Designing a minibinder against a ribonuclease P protein

The starting design is a 75-residue helical minibinder that lays its fourth helix against the protein component of ribonuclease P from an Elusimicrobiota bacterium. All structures and binding effects described here come from computation, with nothing measured.

The target sequence: MPRPHEDHRRPQRPQAPSFQRQAHVDQQAGLTKTSGFGADARLKDRKDFRLVFETGRKAIGRWLILWCREGPAGAQPRLGLSVSAKVGGAVRRNRLKRLLREAFRLHRSDLASGLEMVSYPRPGVPWITLREAESDLLDLLRQAGRLKA

The starting binder: MSELQKIGKKFEEEMGEDYKTYVKKLEKIWNKHGLKNIDELLEVLPEELKDEDEDIFINIMILAYNIKEELKKKQ

Predicted starting complex, target first:
Amino acid sequence: MPRPHEDHRRPQRPQAPSFQRQAHVDQQAGLTKTSGFGADARLKDRKDFRLVFETGRKAIGRWLILWCREGPAGAQPRLGLSVSAKVGGAVRRNRLKRLLREAFRLHRSDLASGLEMVSYPRPGVPWITLREAESDLLDLLRQAGRLKA
Amino acid sequence: MSELQKIGKKFEEEMGEDYKTYVKKLEKIWNKHGLKNIDELLEVLPEELKDEDEDIFINIMILAYNIKEELKKKQ
């Protein structure tokens, strides 16, 4: 009888992201391209947004405002985001959202456990590249003490 | 109420013309429920806005909490 003396964890088989996953990207097989980000990475419940705004701390940068709160212990970090209409048209706003989602995705494992945050790019934000958005996001998260030590 | 309009206007620069629409929504909700203070408004907003697009919902919440913050300064 095997003993689960190593945290009750069994050896993991590698799940190769095989040829089938690539074919799924552009298919209408009942899934969207954002399925990997949307499910467990978004603030879903409107009460969670209220908690972030009511109990969270605001961090203000030149081009970005964050509201950050400590959510349930052990939970993975989650992101809410919105972009003012004053930033620009739909294409510009959607691009800013994509930049922030990707920056969050790249650094999610570096964020404090349970972090819940809302990200709000300010009018006039000049970001063109992912690096620009990423830099401003990380600077604010570091100032807010929300990066893992 | 007109205090919401006056305070909401301070955020016109960040919200653009959307602040007018958002303040009108907040006033309608306020009057519908006969609310007495900003905290009661914030409590009912998630349900009242459940059918709104997520961006609109978040912007209205940001505005409402900015208004609450400004109201505290006038105390």

On that helix, the binder's F57, I58, M61, I62 and Y65 cover a hydrophobic patch built around the target's F49, F53, W67 and Y120. The rim is largely basic. There the binder's D55 pairs with target K97, while E43 and P46, from the third helix, rest against target R50 and R46. Binder N59 hydrogen-bonds to target S82, and E14, from the first helix, makes a backbone hydrogen bond with target Y120. Each round mutates the binder, starting from the parent, the best design so far.

In round 1, when E52P/E69W is modeled, the stability of the complex is essentially unaffected. Proline gives up a glancing contact with target R46, and the tryptophan only brushes target F53 and E54, probably too exposed to contribute much. New hydrogen bonds to target R122, S84 and R46 bring no net benefit, and the parent stays.

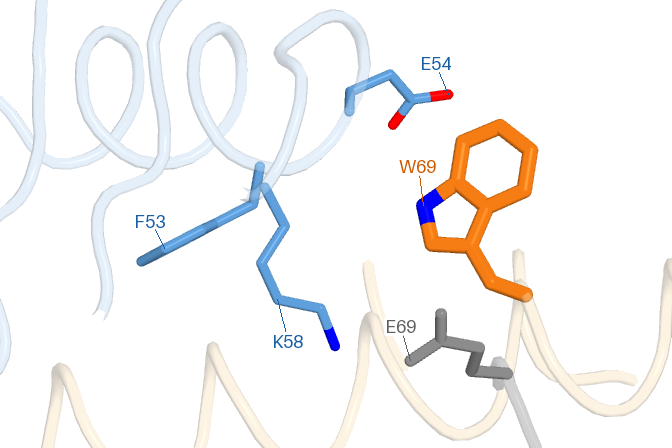
E69W beside target F53, E54 and K58, with the old side chain gray, the new one orange and target residues blue. Each close-up shows one of several predicted models, with close polar atoms joined by dashes; the description keeps to bonds found in a majority of the models.

Round 2 tries E47D/I58L, and the predicted verdict is a gain. Binder E47 had no lasting contact, whereas the shorter aspartate forms a salt bridge with target K47. Leucine at 58 keeps target F49, F53 and S82 but lets go of L81, and binder N59 loses its bond to S82. The new charge pair is a plausible cause, though the two mutations are not separated. Both carry forward.

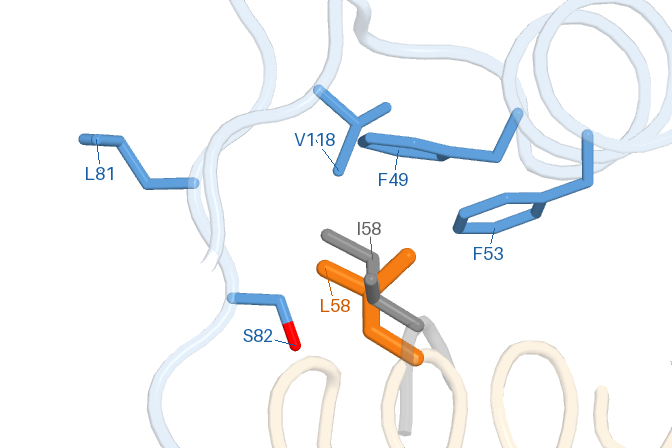
I58L among target F49, F53, L81, S82 and V118.

As for E14Q in round 3, the binder is predicted to bind worse. In the parent, E14 has a salt bridge with target R122 and a backbone hydrogen bond with S84. Neutral glutamine replaces these with a backbone bond to target Y120, suggesting that the charge matters. Binder Y65 and K68 also lose their polar links to target E54.

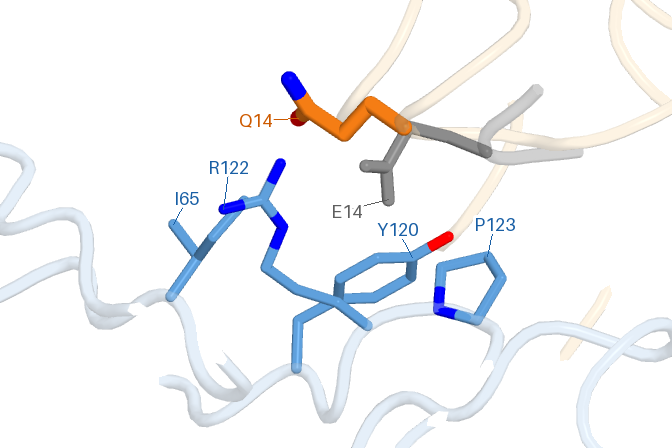
E14Q near target I65, Y120, R122 and P123.

When round 4 models M15D/E54Y, the complex is strongly destabilized, with no reliable placement of the binder. Its M15 had grazed target S84, K86 and Y120, and its E54 had grazed L43, R46 and F49. Putting a charge beside an aromatic ring could be costly, as could swapping an acid for a bulky ring near arginine, but I cannot tell which matters.

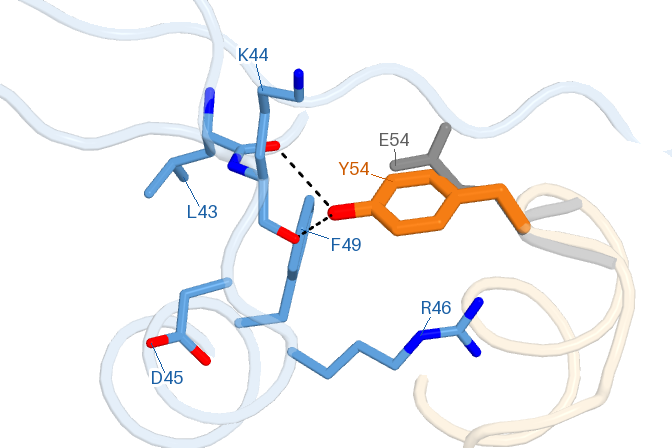
Binder E54Y beside target L43, K44, D45, R46 and F49.

Round 5 brings E12L, and the computed verdict is a loss. The glutamate's light contact with target K86 disappears, and leucine finds no partner. Binder E43 gains a salt bridge to target R50, but Y65 and K68 again lose hold of target E54. Removing an acid near lysine may hurt, although such a faint contact explains little.

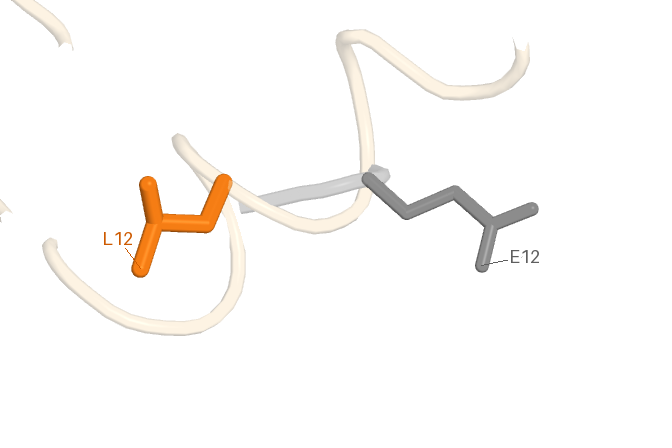
E12L, with the old binder laid onto the new pose and no target residue close enough to draw.

With E14I in round 6, predicted binding ends up far worse. Isoleucine sits against target Y120 and makes a backbone bond with it, but the R122 salt bridge and S84 bond are gone. Binder N59 regains target S82, while the polar links to target E54 break. Both substitutions at 14 remove the charge and both lose, so I infer that hydrophobic contact cannot replace the pairing with arginine.

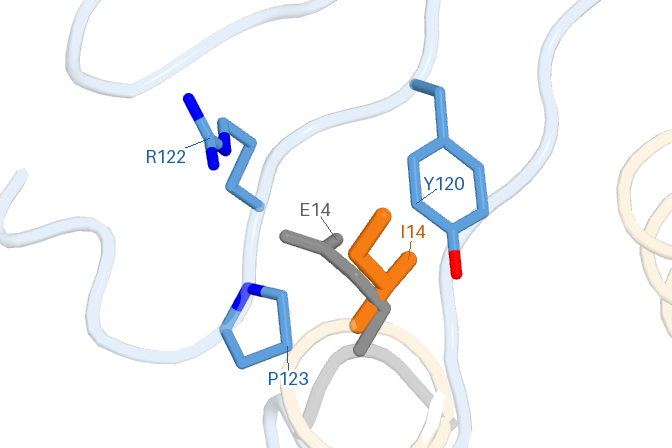
E14I beside target Y120, R122 and P123.

Modeling L58M/Y65F in round 7 leaves the complex much less stable. Methionine keeps leucine's contacts and extends to target V118. Phenylalanine still lies on target F53 and E54 and adds R50, but lacks the hydroxyl to hydrogen-bond with E54. Further along the helix, binder K68 loses target E54, and N66 and E69 lose target K58. Either mutation might be unseating that end.

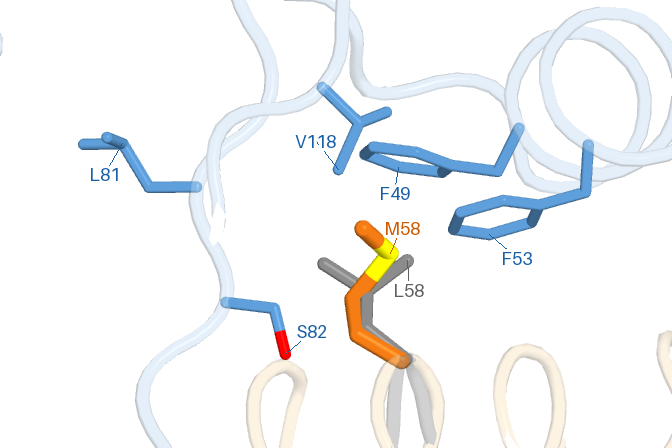
L58M among target F49, F53, L81, S82 and V118, with the old binder laid onto the new pose.

For E12G/E54K/Y65N in round 8, the predicted verdict is a loss. Glycine drops the faint contact with target K86, and lysine lies against target F49, bringing positive charge toward a basic rim. Asparagine touches target F53 and W67 but gives up tyrosine's hydrogen bond to target E54. Binder L58 also slips off F53, and K68 loses its salt bridge. The blame cannot be divided among the three.

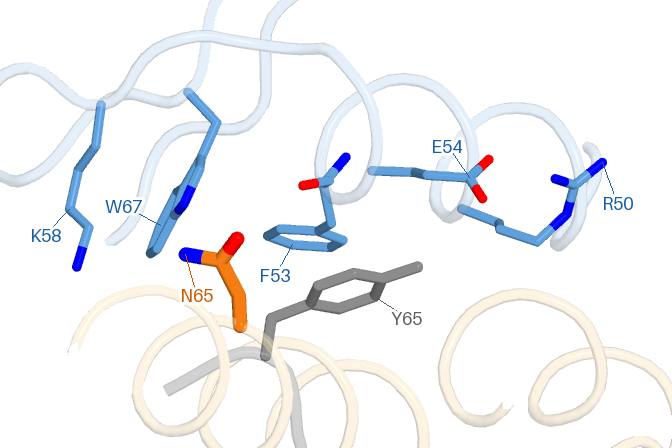
Y65N near target R50, F53, E54, K58 and W67.

As for K50Q/E54Y/D55R in round 9, the binder is expected to bind far worse, and the model cannot dock it convincingly. Binder K50 and E54 had only light contacts, both including target R46, but D55 was paired with target K97. Arginine there would presumably repel the lysine. E54Y was also present in round 4, so it remains a suspect too.

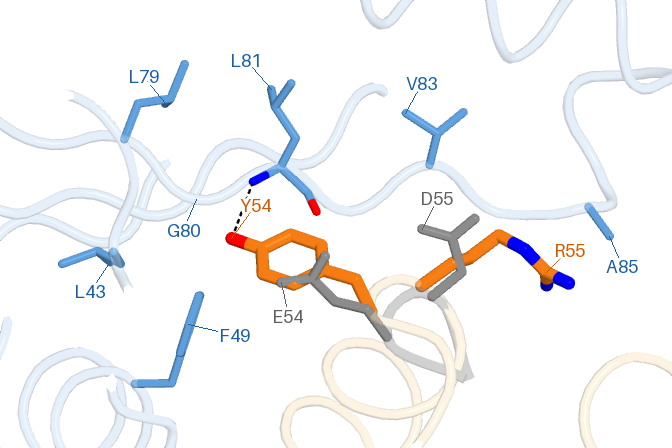
Binder E54Y and D55R with target L43, F49, L79, G80, L81, V83 and A85.

When L42F/D53M/F57W is modeled in round 10, the complex is severely destabilized and its arrangement becomes uncertain. In the parent, L42 makes a backbone hydrogen bond with target R50, D53 skims R46, and F57 rests on R46 and F49. Larger rings may not fit here, and methionine removes an acid near arginine, but none of these effects is isolated.

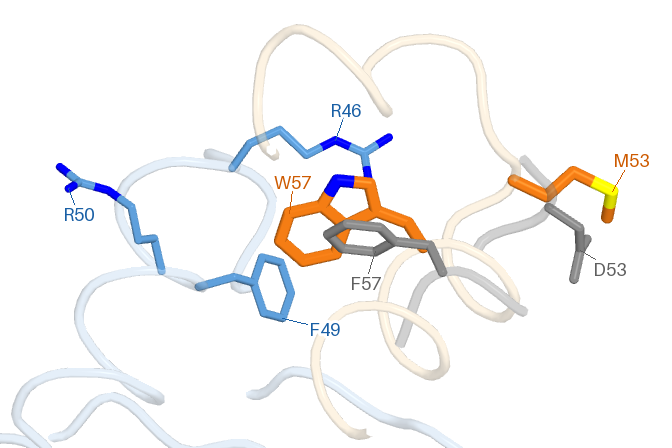
F57W and D53M beside target R46, F49 and R50.

Round 11 takes L58M alone, and the computed verdict is a large loss. Methionine again keeps target F49, F53 and S82 and adds V118, so touching more of the target is no guarantee of improvement. Its long, flexible chain may fit this site less well than a compact, branched one. This mutation could account for round 7, leaving the effect of Y65F unknown.

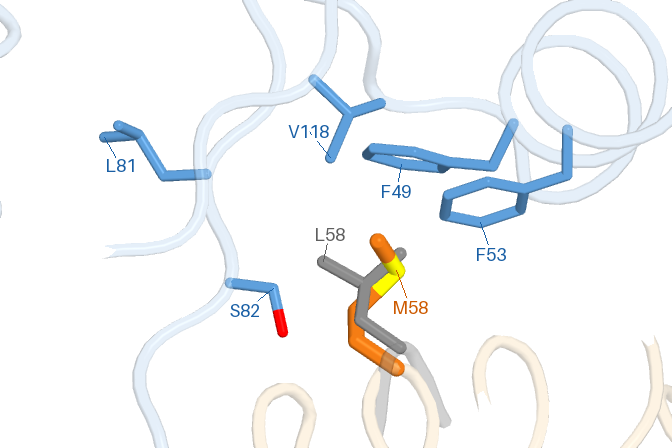
L58M among target F49, F53, L81, S82 and V118.

With G16V/D55L in round 12, the binder's predicted binding is far worse, and no dependable pose emerges. Leucine cannot replace the aspartate's salt bridge to target K97. Binder G16 sits in a loop just touching target K86, where valine could strain a backbone shape that glycine allows. Both replacements of D55 accompany large losses, though each comes with other mutations.

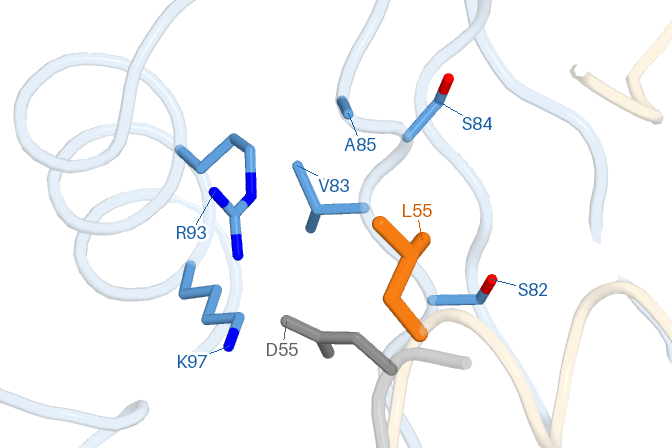
D55L near target S82, V83, S84, A85, R93 and K97.

In round 13, modeling D53P destabilizes the complex sharply. The aspartate only skimmed target R46, and proline makes no lasting contact. Binder N59 regains target S82, while Y65 and K68 lose their bonds to target E54. The local contacts hardly explain so large a loss. Position 53 lies in the loop leading into the fourth helix, and aspartate may help start that helix in a way proline cannot.

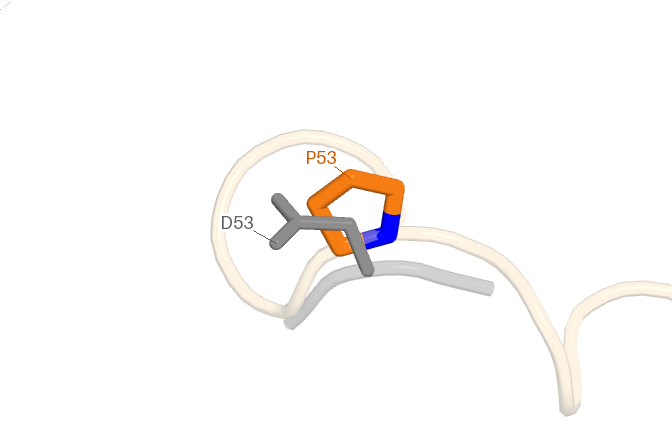
D53P, with no target residue close enough to draw.

Round 14 tests E13D, and the predicted verdict is a gain. The shorter acid keeps the backbone hydrogen bond with target K86 but loses the salt bridge to it, and binder E43 comes off target R50. Contacts are only lost, so they do not explain the improvement. E13D joins the parent.

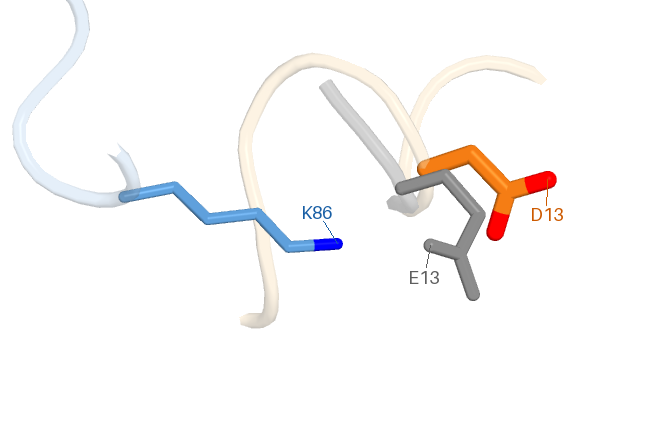
E13D beside target K86.

As for L42A/E52I/L58V in round 15, the binder is predicted to bind better. Alanine trades a backbone hydrogen bond with target R50 for a slight touch, while isoleucine keeps the backbone bond from position 52 to target R46. Valine holds target F49, F53 and S82. Binder D55 and N59 both gain hydrogen bonds to S82, with N59 releasing the backbone of target V83. A smaller residue at 58 may let the helix settle against S82, though credit belongs to the set. All three carry forward.

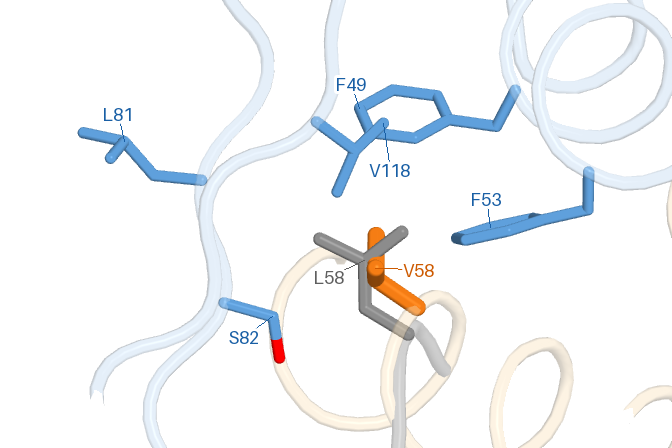
L58V among target F49, F53, L81, S82 and V118.

When round 16 models D13N/D53L/E69S, the complex is greatly destabilized and the binder's position is unresolved. Three acids go at once: D13, lightly touching target K86 and P123; D53, near target R46; and E69, salt-bridged to target K58. Weaker attraction to this basic surface is a reasonable guess, and changing 53 may again disturb the loop.

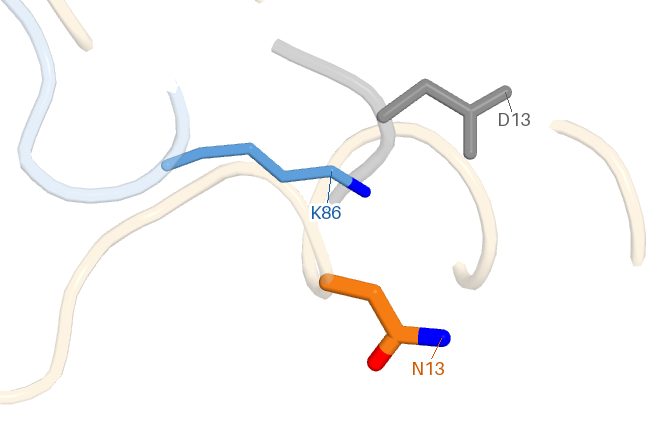
D13N beside target K86, with the variant laid onto the earlier design's pose.

For K24D/K50E in round 17, the computed verdict is a loss. Position 24 stays clear of the target, and glutamate at 50 skims target R46 just as lysine did. The contacts offer no explanation, but evidently adding negative charge does not automatically help.

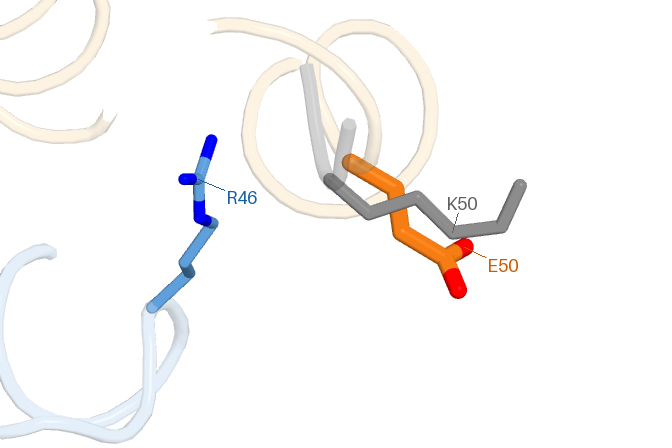
K50E beside target R46.

With E12M/N59K/I67V in round 18, predicted binding is far worse. Asparagine had hydrogen-bonded to target S82 and Y120, whereas the longer lysine reaches the backbone of V83. Methionine loses the touch on target K86, and position 67 stays out of contact. The first helix appears to shift: binder M15 gains target S84 and Y120, and E17 gains A85, but E14 loses both S84 and R122. I suspect the lysine, although it is not tested alone.

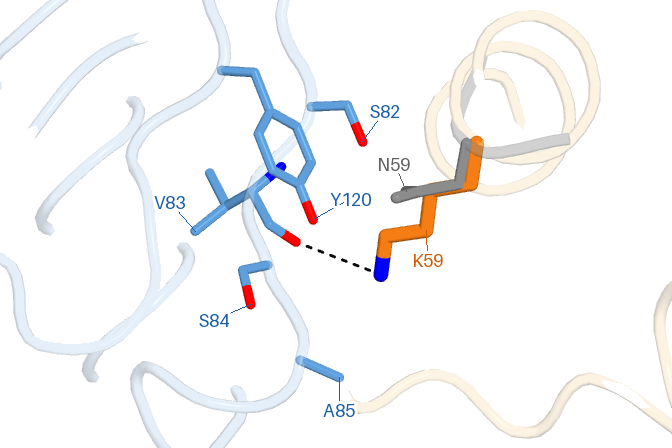
N59K near target S82, V83, S84, A85 and Y120.

The best design overall comes from round 15 and differs from the start by E13D/L42A/E47D/E52I/I58V. It is predicted to bind far better than the start, with a confidently modeled interface.

Its sequence: MSELQKIGKKFEDEMGEDYKTYVKKLEKIWNKHGLKNIDELAEVLPDELKDIDEDIFVNIMILAYNIKEELKKKQ

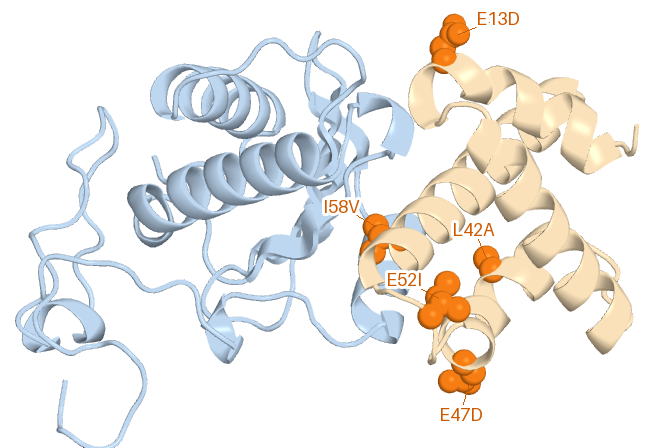
The final complex, with the target pale blue, the binder pale orange and side chains that differ from the start as orange spheres.

For this target, the predictions favor a helix whose hydrophobic face, here F57, V58, M61, I62 and Y65, covers the target's F49, F53, W67 and Y120. Position 58 does best with a compact, branched side chain. Beside that face, the favored design has N59 bonding to target S82 and Y120, Y65 and K68 holding target E54, and N66 bonding to target K58. Binder P46 and backbone bonds at 49 and 52 secure target R46.

Around the rim, the predictions favor acids placed against particular bases: binder E14 with target R122, E54 with R42, D55 with K97, and E69 with K58. Only E14 among these is tested alone. They also favor aspartate at 13 and keeping E12 and D53, despite slight contacts. They argue against methionine at 58, proline at 53 and a neutral residue at 14, and, less certainly, against bulkier residues at 54, 57 or 59 and acids added without a partner.